The surface covered by this binder is mostly helical, with lysines and arginines set among hydrophobic side chains. It belongs to a bacterial DUF2853 family protein, and the binder is a nanobody.

Target sequence: MADWAADVKKYAPDADDTVIAGIVKHCGIALQSADSSLVSFSDPAELARVRESFLKKKLGLTEDDASLDAAISSVGAKLAGTSRRNRVTVYYLLADHFGKLSLFG

Starting nanobody: QVKLQESGGGLVQPGESLTLSCAVSVRLDRFSMLGWYRQAPGKQREMVASILIVGHRRYLDSVKGRFTVSRDNTKNTVKLQMNSLKPEDTAIYYCNADPQDYYIDEDYWGQGTQVTVSS

In silico complex, binder last:
């Protein structure tokens, strides 16, 4: 069993376990597969899905695409020390960046 | 194959209520978000109400306090209770189900149900 919370806390040591659990529930079945539990920052189509589906649709963000893409790039830079970027951690850091963690807690 | 079917639309007078229902052909827990959009003639489709799998509800500002979105996971239905209807609520209302963000599949949409609020 993957320890999603431990990875989140490497980058956000004060992360609330209830919020992390909400993000895990949000990701759902995607976490049962190695590929879908990761976010590929080299795949433009995947980053566009993160922007359009997670940021715009699920978080309700109305910022322009350039601002949203910059936030995705910033999270990618924080995770540059590893090739395996957990979807839970990426989503946590994005929700934190935009002040939307309470949606999941 | 996922199918969404709306019902409950119709013609009403201002101040009246309608309940829209959306029957979903699969379990609701396959979706990270469920909700309702609307489109009036000559306008862009807009989100009216949504409910995340974690339970958080969000509403278009102009309908807050008047509309309530809910889901019944045992009957695989999503409902929109619309109270205090106004002529500007006139639109085709669409049920929407959004899979987990990773999957390539597009959102699922119903065919729409017309809501008309006369003056």
């Amino acid at each position: 069993m993957a320890d999603w919370a431990a990875d989140v806390k490497k980058y956000a040591p004060d992360a609330d376990d209830t919020v992390i659990a909400g993000i895990v529930k949000h990701c759902g079945i995607a976490l049962q597969s190695a590929d879908s539990s990761l976010v590929s920052f080299s795949d433009p189509a995947e980053l566009a899905r993160v922007r359009e589906s997670f940021l715009k649709k699920k978080l309700g963000l109305t910022e322009d695409d350039a601002s949203l893409d910059a936030a995705i790039s910033s999270v990618g830079a924080k995770l540059a020390g590893t090739s395996r970027r957990n979807r839970v951690t990426v989503y946590y850091l994005l929700a934190d960046h935009f002040g939307k963690l309470s949606l999941f807690g | 194959q996922v199918k969404l079917q709306e019902s409950g639309g119709g013609l009403v007078q201002p101040g009246e209520s309608l309940t829209l229902s959306c029957a979903v052909s699969v379990r609701l827990d396959r979706f990270s978000m469920l909700g309702w959009y609307r489109q009036a003639p000559g306008k862009q489709r807009e989100m009216v109400a949504s409910i995340l799998i974690v339970g958080h509800r969000r509403y278009l500002d102009s309908v807050k306090g008047r509309f309530t979105v809910s889901r019944d996971n045992t009957k695989n239905t999503v409902k929109l209770q619309m109270n205090s209807l106004k002529p500007e609520d006139t639109a085709i209302y669409y049920c929407n189900a959004d899979p987990q963000d990773y999957y390539i599949d597009e959102d699922y949409w119903g065919q729409g149900t017309q809501v008309t609020v006369s003056s």

Residues are numbered sequentially along each chain, not by an antibody scheme. All structures and outcomes here come from computer prediction, with nothing measured in an assay. Each variant is made from, and compared with, the best design so far, called the template.

## Variant 1: Q100A

Binder Q100, in CDR3, only grazes target H26, C27, G28 and I29. What happens when it shrinks to alanine?

Predicted binding is stronger, and Q100A enters the template. The alanine lies lightly against target S53 and K58. The long polar glutamine may have been costly to accommodate while offering little in return.

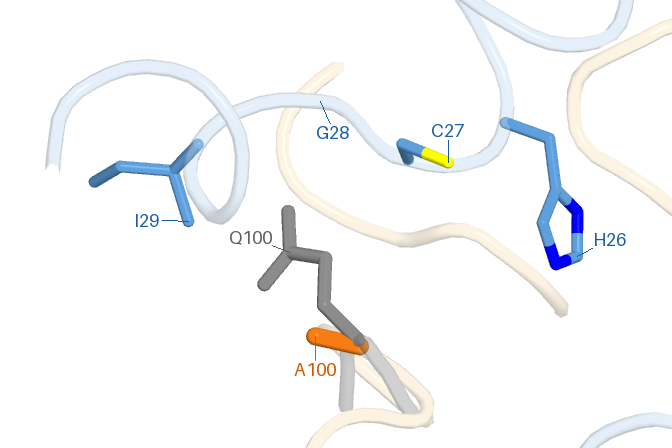
Q100A beside target H26, C27, G28 and I29, with the old side chain gray, the new one orange and target residues blue. Throughout, dashed lines are the polar contacts of just the one model drawn; the description keeps to bonds found in a majority of the models.

## Variant 2: Y102F

Binder Y102, in CDR3, rests on target A30, S36 and R87. Does its hydroxyl matter?

The replacement is predicted to be tolerated, and the template is unchanged. Phenylalanine still meets target S36 and R87, and its backbone hydrogen-bonds to target R49. The hydroxyl appears dispensable.

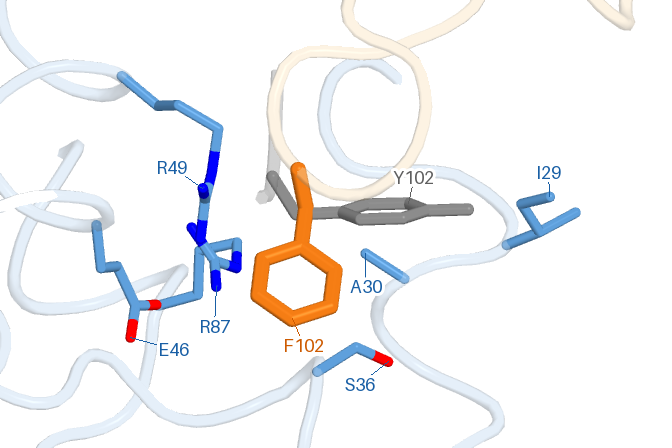
Y102F with target A30, S36, R49 and R87.

## Variant 3: M33F+Y103P+I104G

In CDR1, binder M33 lies against target K57 and K58, while Y103 and I104 in CDR3 just brush target R49. How do the three replacements fare together?

The modelled interaction gets stronger, so all three are kept. F33 lies on the same lysines, P103 meets target E46 and R49, and G104 has no lasting contact. Binder N96 also gains a hydrogen bond to target K57. An aromatic ring may suit the lysines' hydrocarbon stems, and proline and glycine may reshape the loop, but the credit cannot be divided.

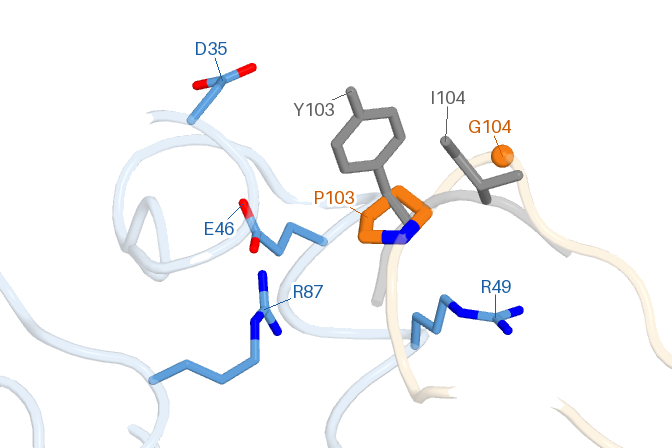
Y103P+I104G near target E46, R49 and R87.

## Variant 4: P99A+D101I+Y102E

Within CDR3, binder P99 makes no steady contact and Y102 touches target S36. D101 hydrogen-bonds to target H26 and S53, forms a salt bridge with K58 and sits against S53, F54 and Y91. What follows from replacing all three?

Predicted binding is far weaker, and no reliable pose emerges. Losing the aspartate's polar network is a plausible cause, though the other two replacements may contribute.

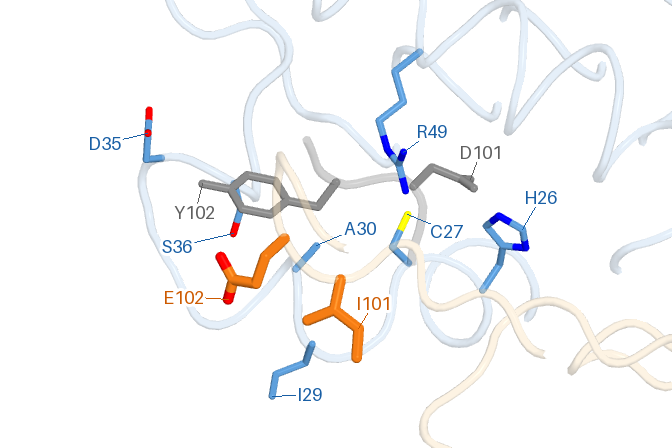
D101I+Y102E laid onto the template's pose, near target H26, I29, S36 and R49.

## Variant 5: D101M

What if methionine alone replaces binder D101, the partner of target H26, S53 and K58?

This is predicted to be severely damaging. M101 lies against target I29, away from the aspartate's partners, while binder D98 picks up a hydrogen bond to target S53. A greasy side chain presumably cannot satisfy the donors and positive charge that surround the carboxylate.

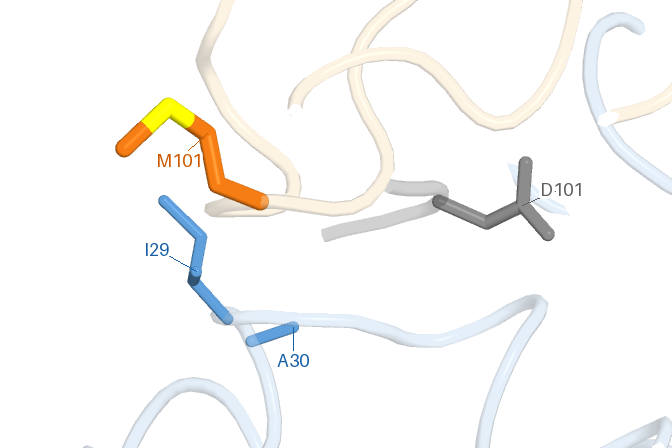
D101M beside target I29 and A30, with the old binder laid onto the new pose.

## Variant 6: N96I+D101S+Y102G

Binder N96 hydrogen-bonds to target K57, D101 ties together target H26, S53 and K58, and Y102 touches target S36. How does CDR3 respond to isoleucine, serine and glycine at these positions?

The modelled interaction gets much weaker. S101 hydrogen-bonds to target S53 and K58, and through its backbone to R87 and Y91, but cannot form a salt bridge. I96 and G102 hardly reach the target, and binder V54 loses target F104. The missing charge may matter, although no single replacement can be blamed.

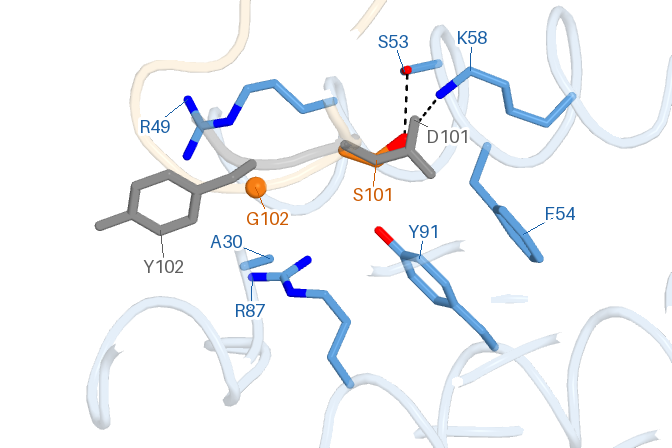
D101S+Y102G with target R49, S53, K58, R87 and Y91.

## Variant 7: Y102K

Binder Y102 leans on target S36. What does a flexible, positive side chain do in its place?

Predicted binding is about the same, and the template stays. K102 only skims target I29 and A30. Binder P103 trades target E46 for S36 and R87, while D101 loses its packing against target S53 and F54. The ring seems unnecessary, perhaps because the loop can readjust.

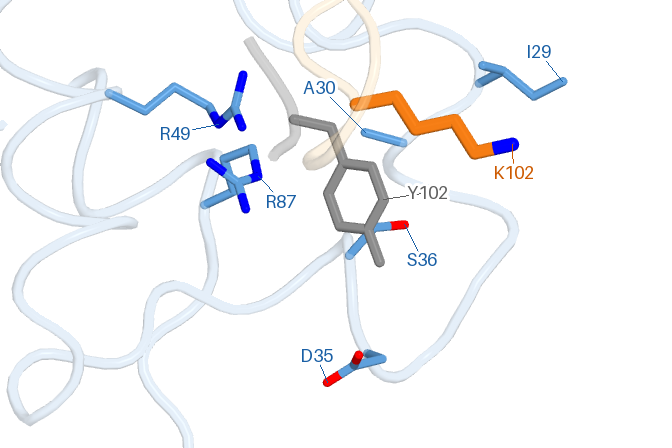
Y102K among target I29, A30, S36 and R87.

## Variant 8: F33L

Binder F33 covers target K57 and K58. How does leucine compare?

Predicted binding is weaker. L33 touches the same two lysines, so the partners alone do not explain the drop. A flat ring may cover their stems more fully, or interact favorably with their positive charges.

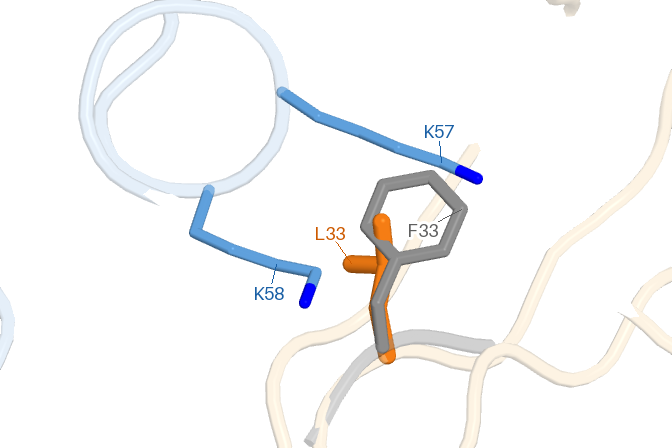
F33L against target K57 and K58.

## Variant 9: V54R

In CDR2, binder V54 nestles against target G22 and F104. What is the effect of arginine here?

The replacement is predicted to be highly damaging. R54 hydrogen-bonds to the backbone of target T18 and F104 and still touches F104, but leaves G22. Neighboring contacts shift, and binder D98 no longer packs against target K57. The new bonds probably cannot make up for a lost close fit.

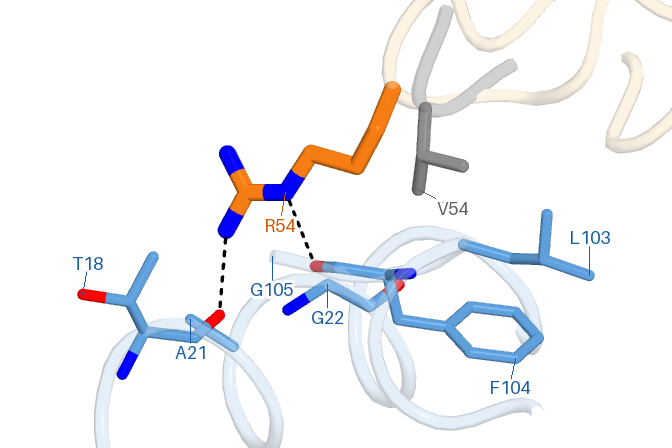
V54R with target T18, G22, L103 and F104.

## Variant 10: D101I

Binder D101 bonds to target H26, S53 and K58 and sits against F54 and Y91. What does isoleucine do here on its own?

The modelled interaction gets weaker, though less sharply than with methionine. I101 contacts target C27 and Y91, without the hydrogen bonds or salt bridge. Staying beside Y91 may soften the loss, but both hydrophobic replacements suggest that this site prefers a carboxylate.

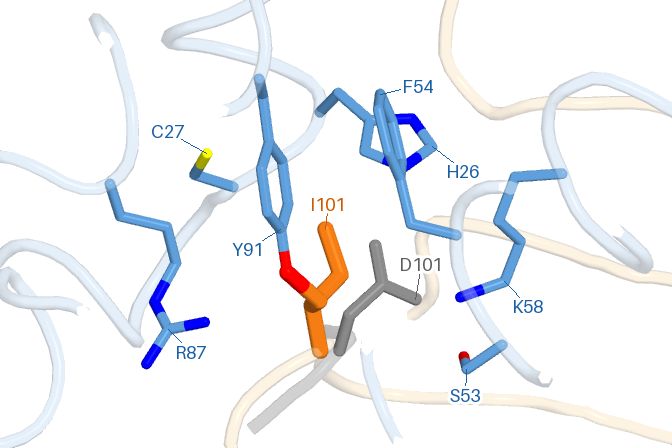
D101I with target H26, C27, S53, K58 and Y91.

## Variant 11: V54F

How does a larger hydrophobic group fare in place of binder V54, next to target G22 and F104?

Predicted binding is much weaker. The new ring touches target G22, K25 and F104, yet binder D98 again loses its packing against target K57. Since arginine and phenylalanine differ in chemistry but share bulk, the likely problem is size, which may nudge the binder out of position.

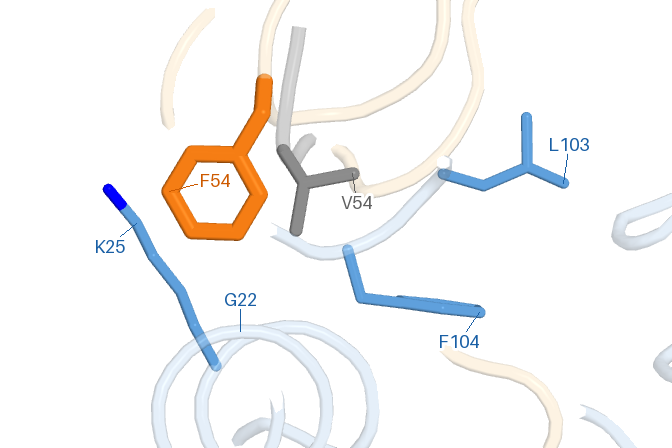
V54F beside target G22, K25 and F104.

## Variant 12: L52R

Binder L52, in CDR2, lies along target K58. What happens with arginine instead?

The modelled interaction gets far weaker, leaving no trustworthy pose. The replacement would put a positive charge beside target K57 and K58, so repulsion is a reasonable guess.

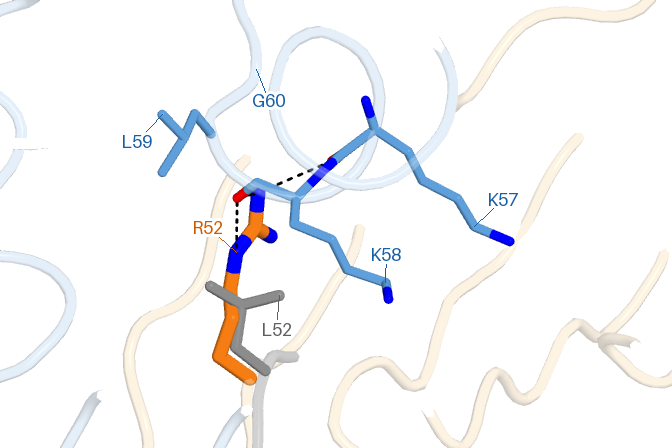
L52R near target K57, K58, L59 and G60.

## Variant 13: D98Y

Binder D98, in CDR3, sits against target K57 and K58 and forms salt bridges with both. How does tyrosine perform there?

It is predicted to be very damaging, and the binder cannot be placed with confidence. Tyrosine probably gives up both charge pairs while adding bulk at the heart of the interface.

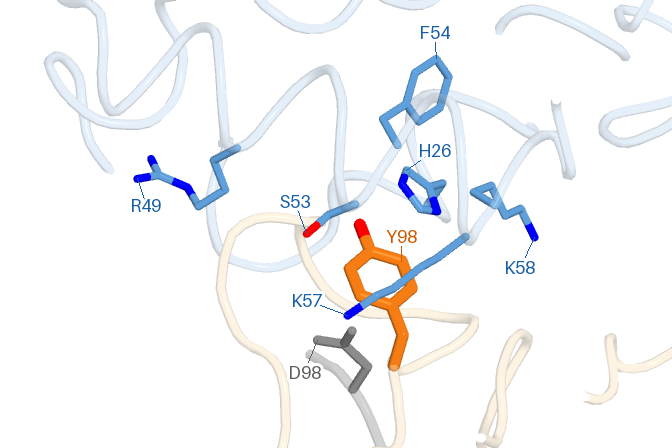
D98Y with target R49, S53, K57 and K58.

## Variant 14: S32N

In CDR1, binder S32 touches target H26 and hydrogen-bonds to target K58. What does a slightly longer polar side chain do?

S32N is predicted to be advantageous and joins the template. Asparagine keeps both contacts and adds hydrogen bonds to the side chain and backbone of target H26. Its amide both donates and accepts, which likely helps it span the two target residues.

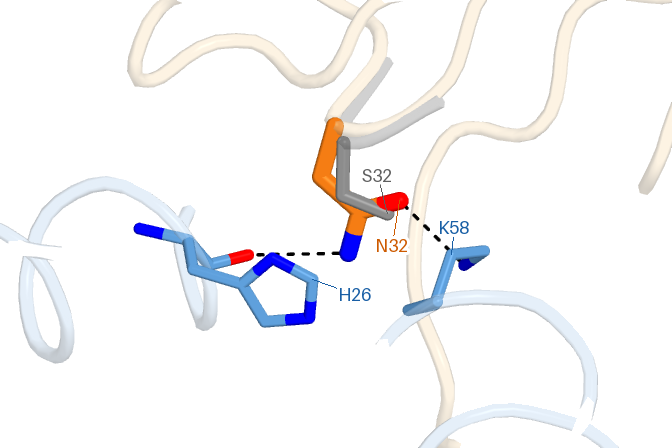
S32N with target H26 and K58.

## Variant 15: F33R

Binder F33 still rests on target K57 and K58. What comes of exchanging it for arginine?

Predicted binding is far weaker, with no dependable pose. As at binder position 52, a positive charge beside these lysines is probably repelled, and the ring's packing would be lost too.

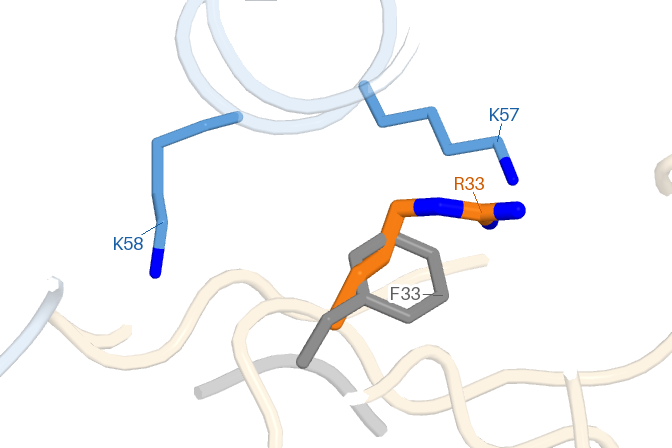
F33R near target K57 and K58.

## Variant 16: R58Y+Y102F+D107N

Binder R58, in CDR2, hydrogen-bonds to the backbone of target K57 and K58 and touches G60. In CDR3, Y102 meets target A30 and S36, and D107 forms a salt bridge with target K57. What is the result of replacing all three?

The modelled interaction gets much weaker, and the pose is uncertain. Y102F was tolerated on an earlier template, so suspicion falls on the other two. They would remove bonds to the end of a target helix and a charge pair, but their effects cannot be separated.

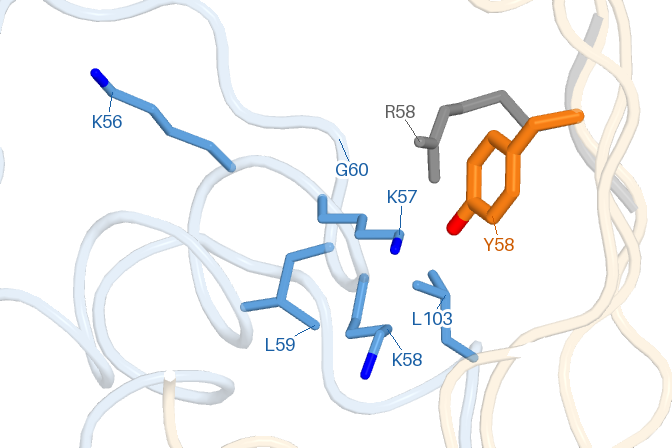
R58Y laid onto the template's pose, beside target K57, K58 and G60.

## Variant 17: F33I

How does isoleucine do in place of binder F33, over target K57 and K58?

It is predicted to be strongly damaging, and no convincing pose is found. Alongside the leucine result, this suggests that hydrophobicity alone is insufficient. Branching close to the backbone may fit especially poorly.

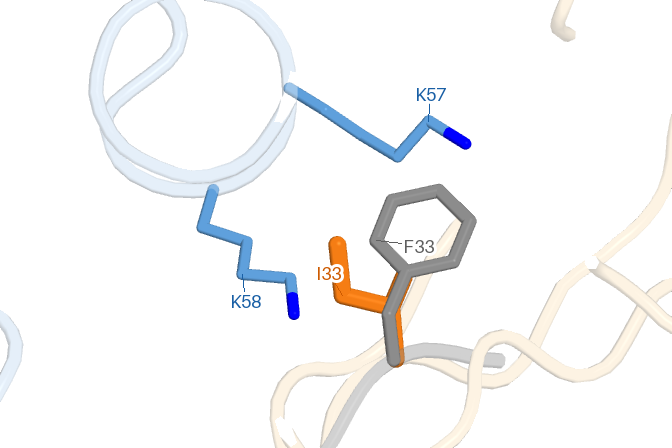
F33I near target K57 and K58.

## Variant 18: Y102W

Binder Y102 lies against target A30 and S36. What difference does a larger ring make?

The replacement is predicted to be tolerated, but does not displace the template. W102 meets target S36 and R87, while binder D98 loses a salt bridge to target R49. This position apparently has room for varied side chains, with little to gain from those tried.

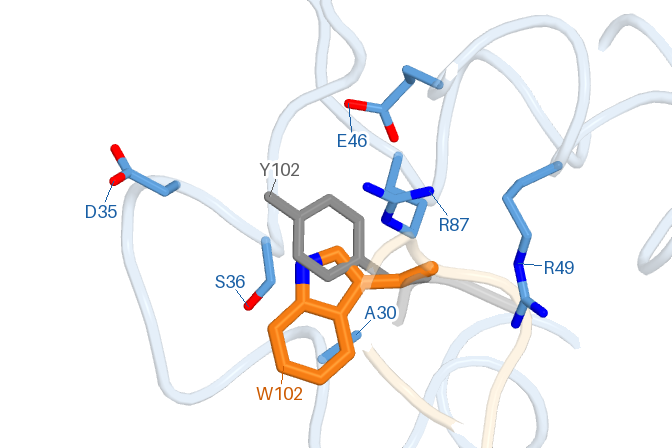
Y102W with target A30, S36, R49 and R87.

## What the target wants

The best design overall is variant 14, carrying S32N+M33F+Q100A+Y103P+I104G. Its modelled interface is confident, and its predicted binding is far stronger than that of the starting nanobody.

Final sequence: QVKLQESGGGLVQPGESLTLSCAVSVRLDRFNFLGWYRQAPGKQREMVASILIVGHRRYLDSVKGRFTVSRDNTKNTVKLQMNSLKPEDTAIYYCNADPADYPGDEDYWGQGTQVTVSS

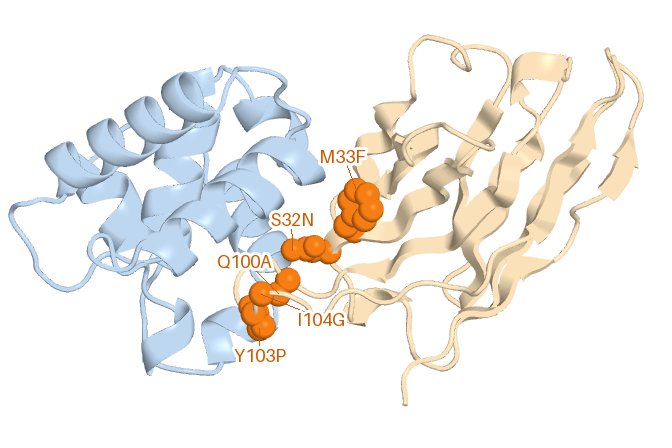
The whole final complex, with the target pale blue, the binder pale orange and side chains that differ from the start as orange spheres.

The predictions favor a binder built around target K57 and K58, with acids for their charges and nonpolar surface for their stems. Binder D98 pairs with both lysines and with target R49, while D101 links target K58, H26 and S53. Among the residues tried, the predictions prefer phenylalanine at binder position 33, leucine at 52, asparagine at 32 to reach target H26, and compact valine at 54 against target G22 and F104. Binder R58, N96 and D107 add polar contacts around the lysines, though none is tested alone.

Elsewhere in CDR3, alanine is favored over glutamine at 100, and P103 and G104 are supported only as a group with F33. Position 102 accepts several aromatics or lysine. The predictions argue against removing the aspartate at binder position 98 or 101, placing arginine at 33 or 52, using leucine or isoleucine at 33, and adding bulk at 54.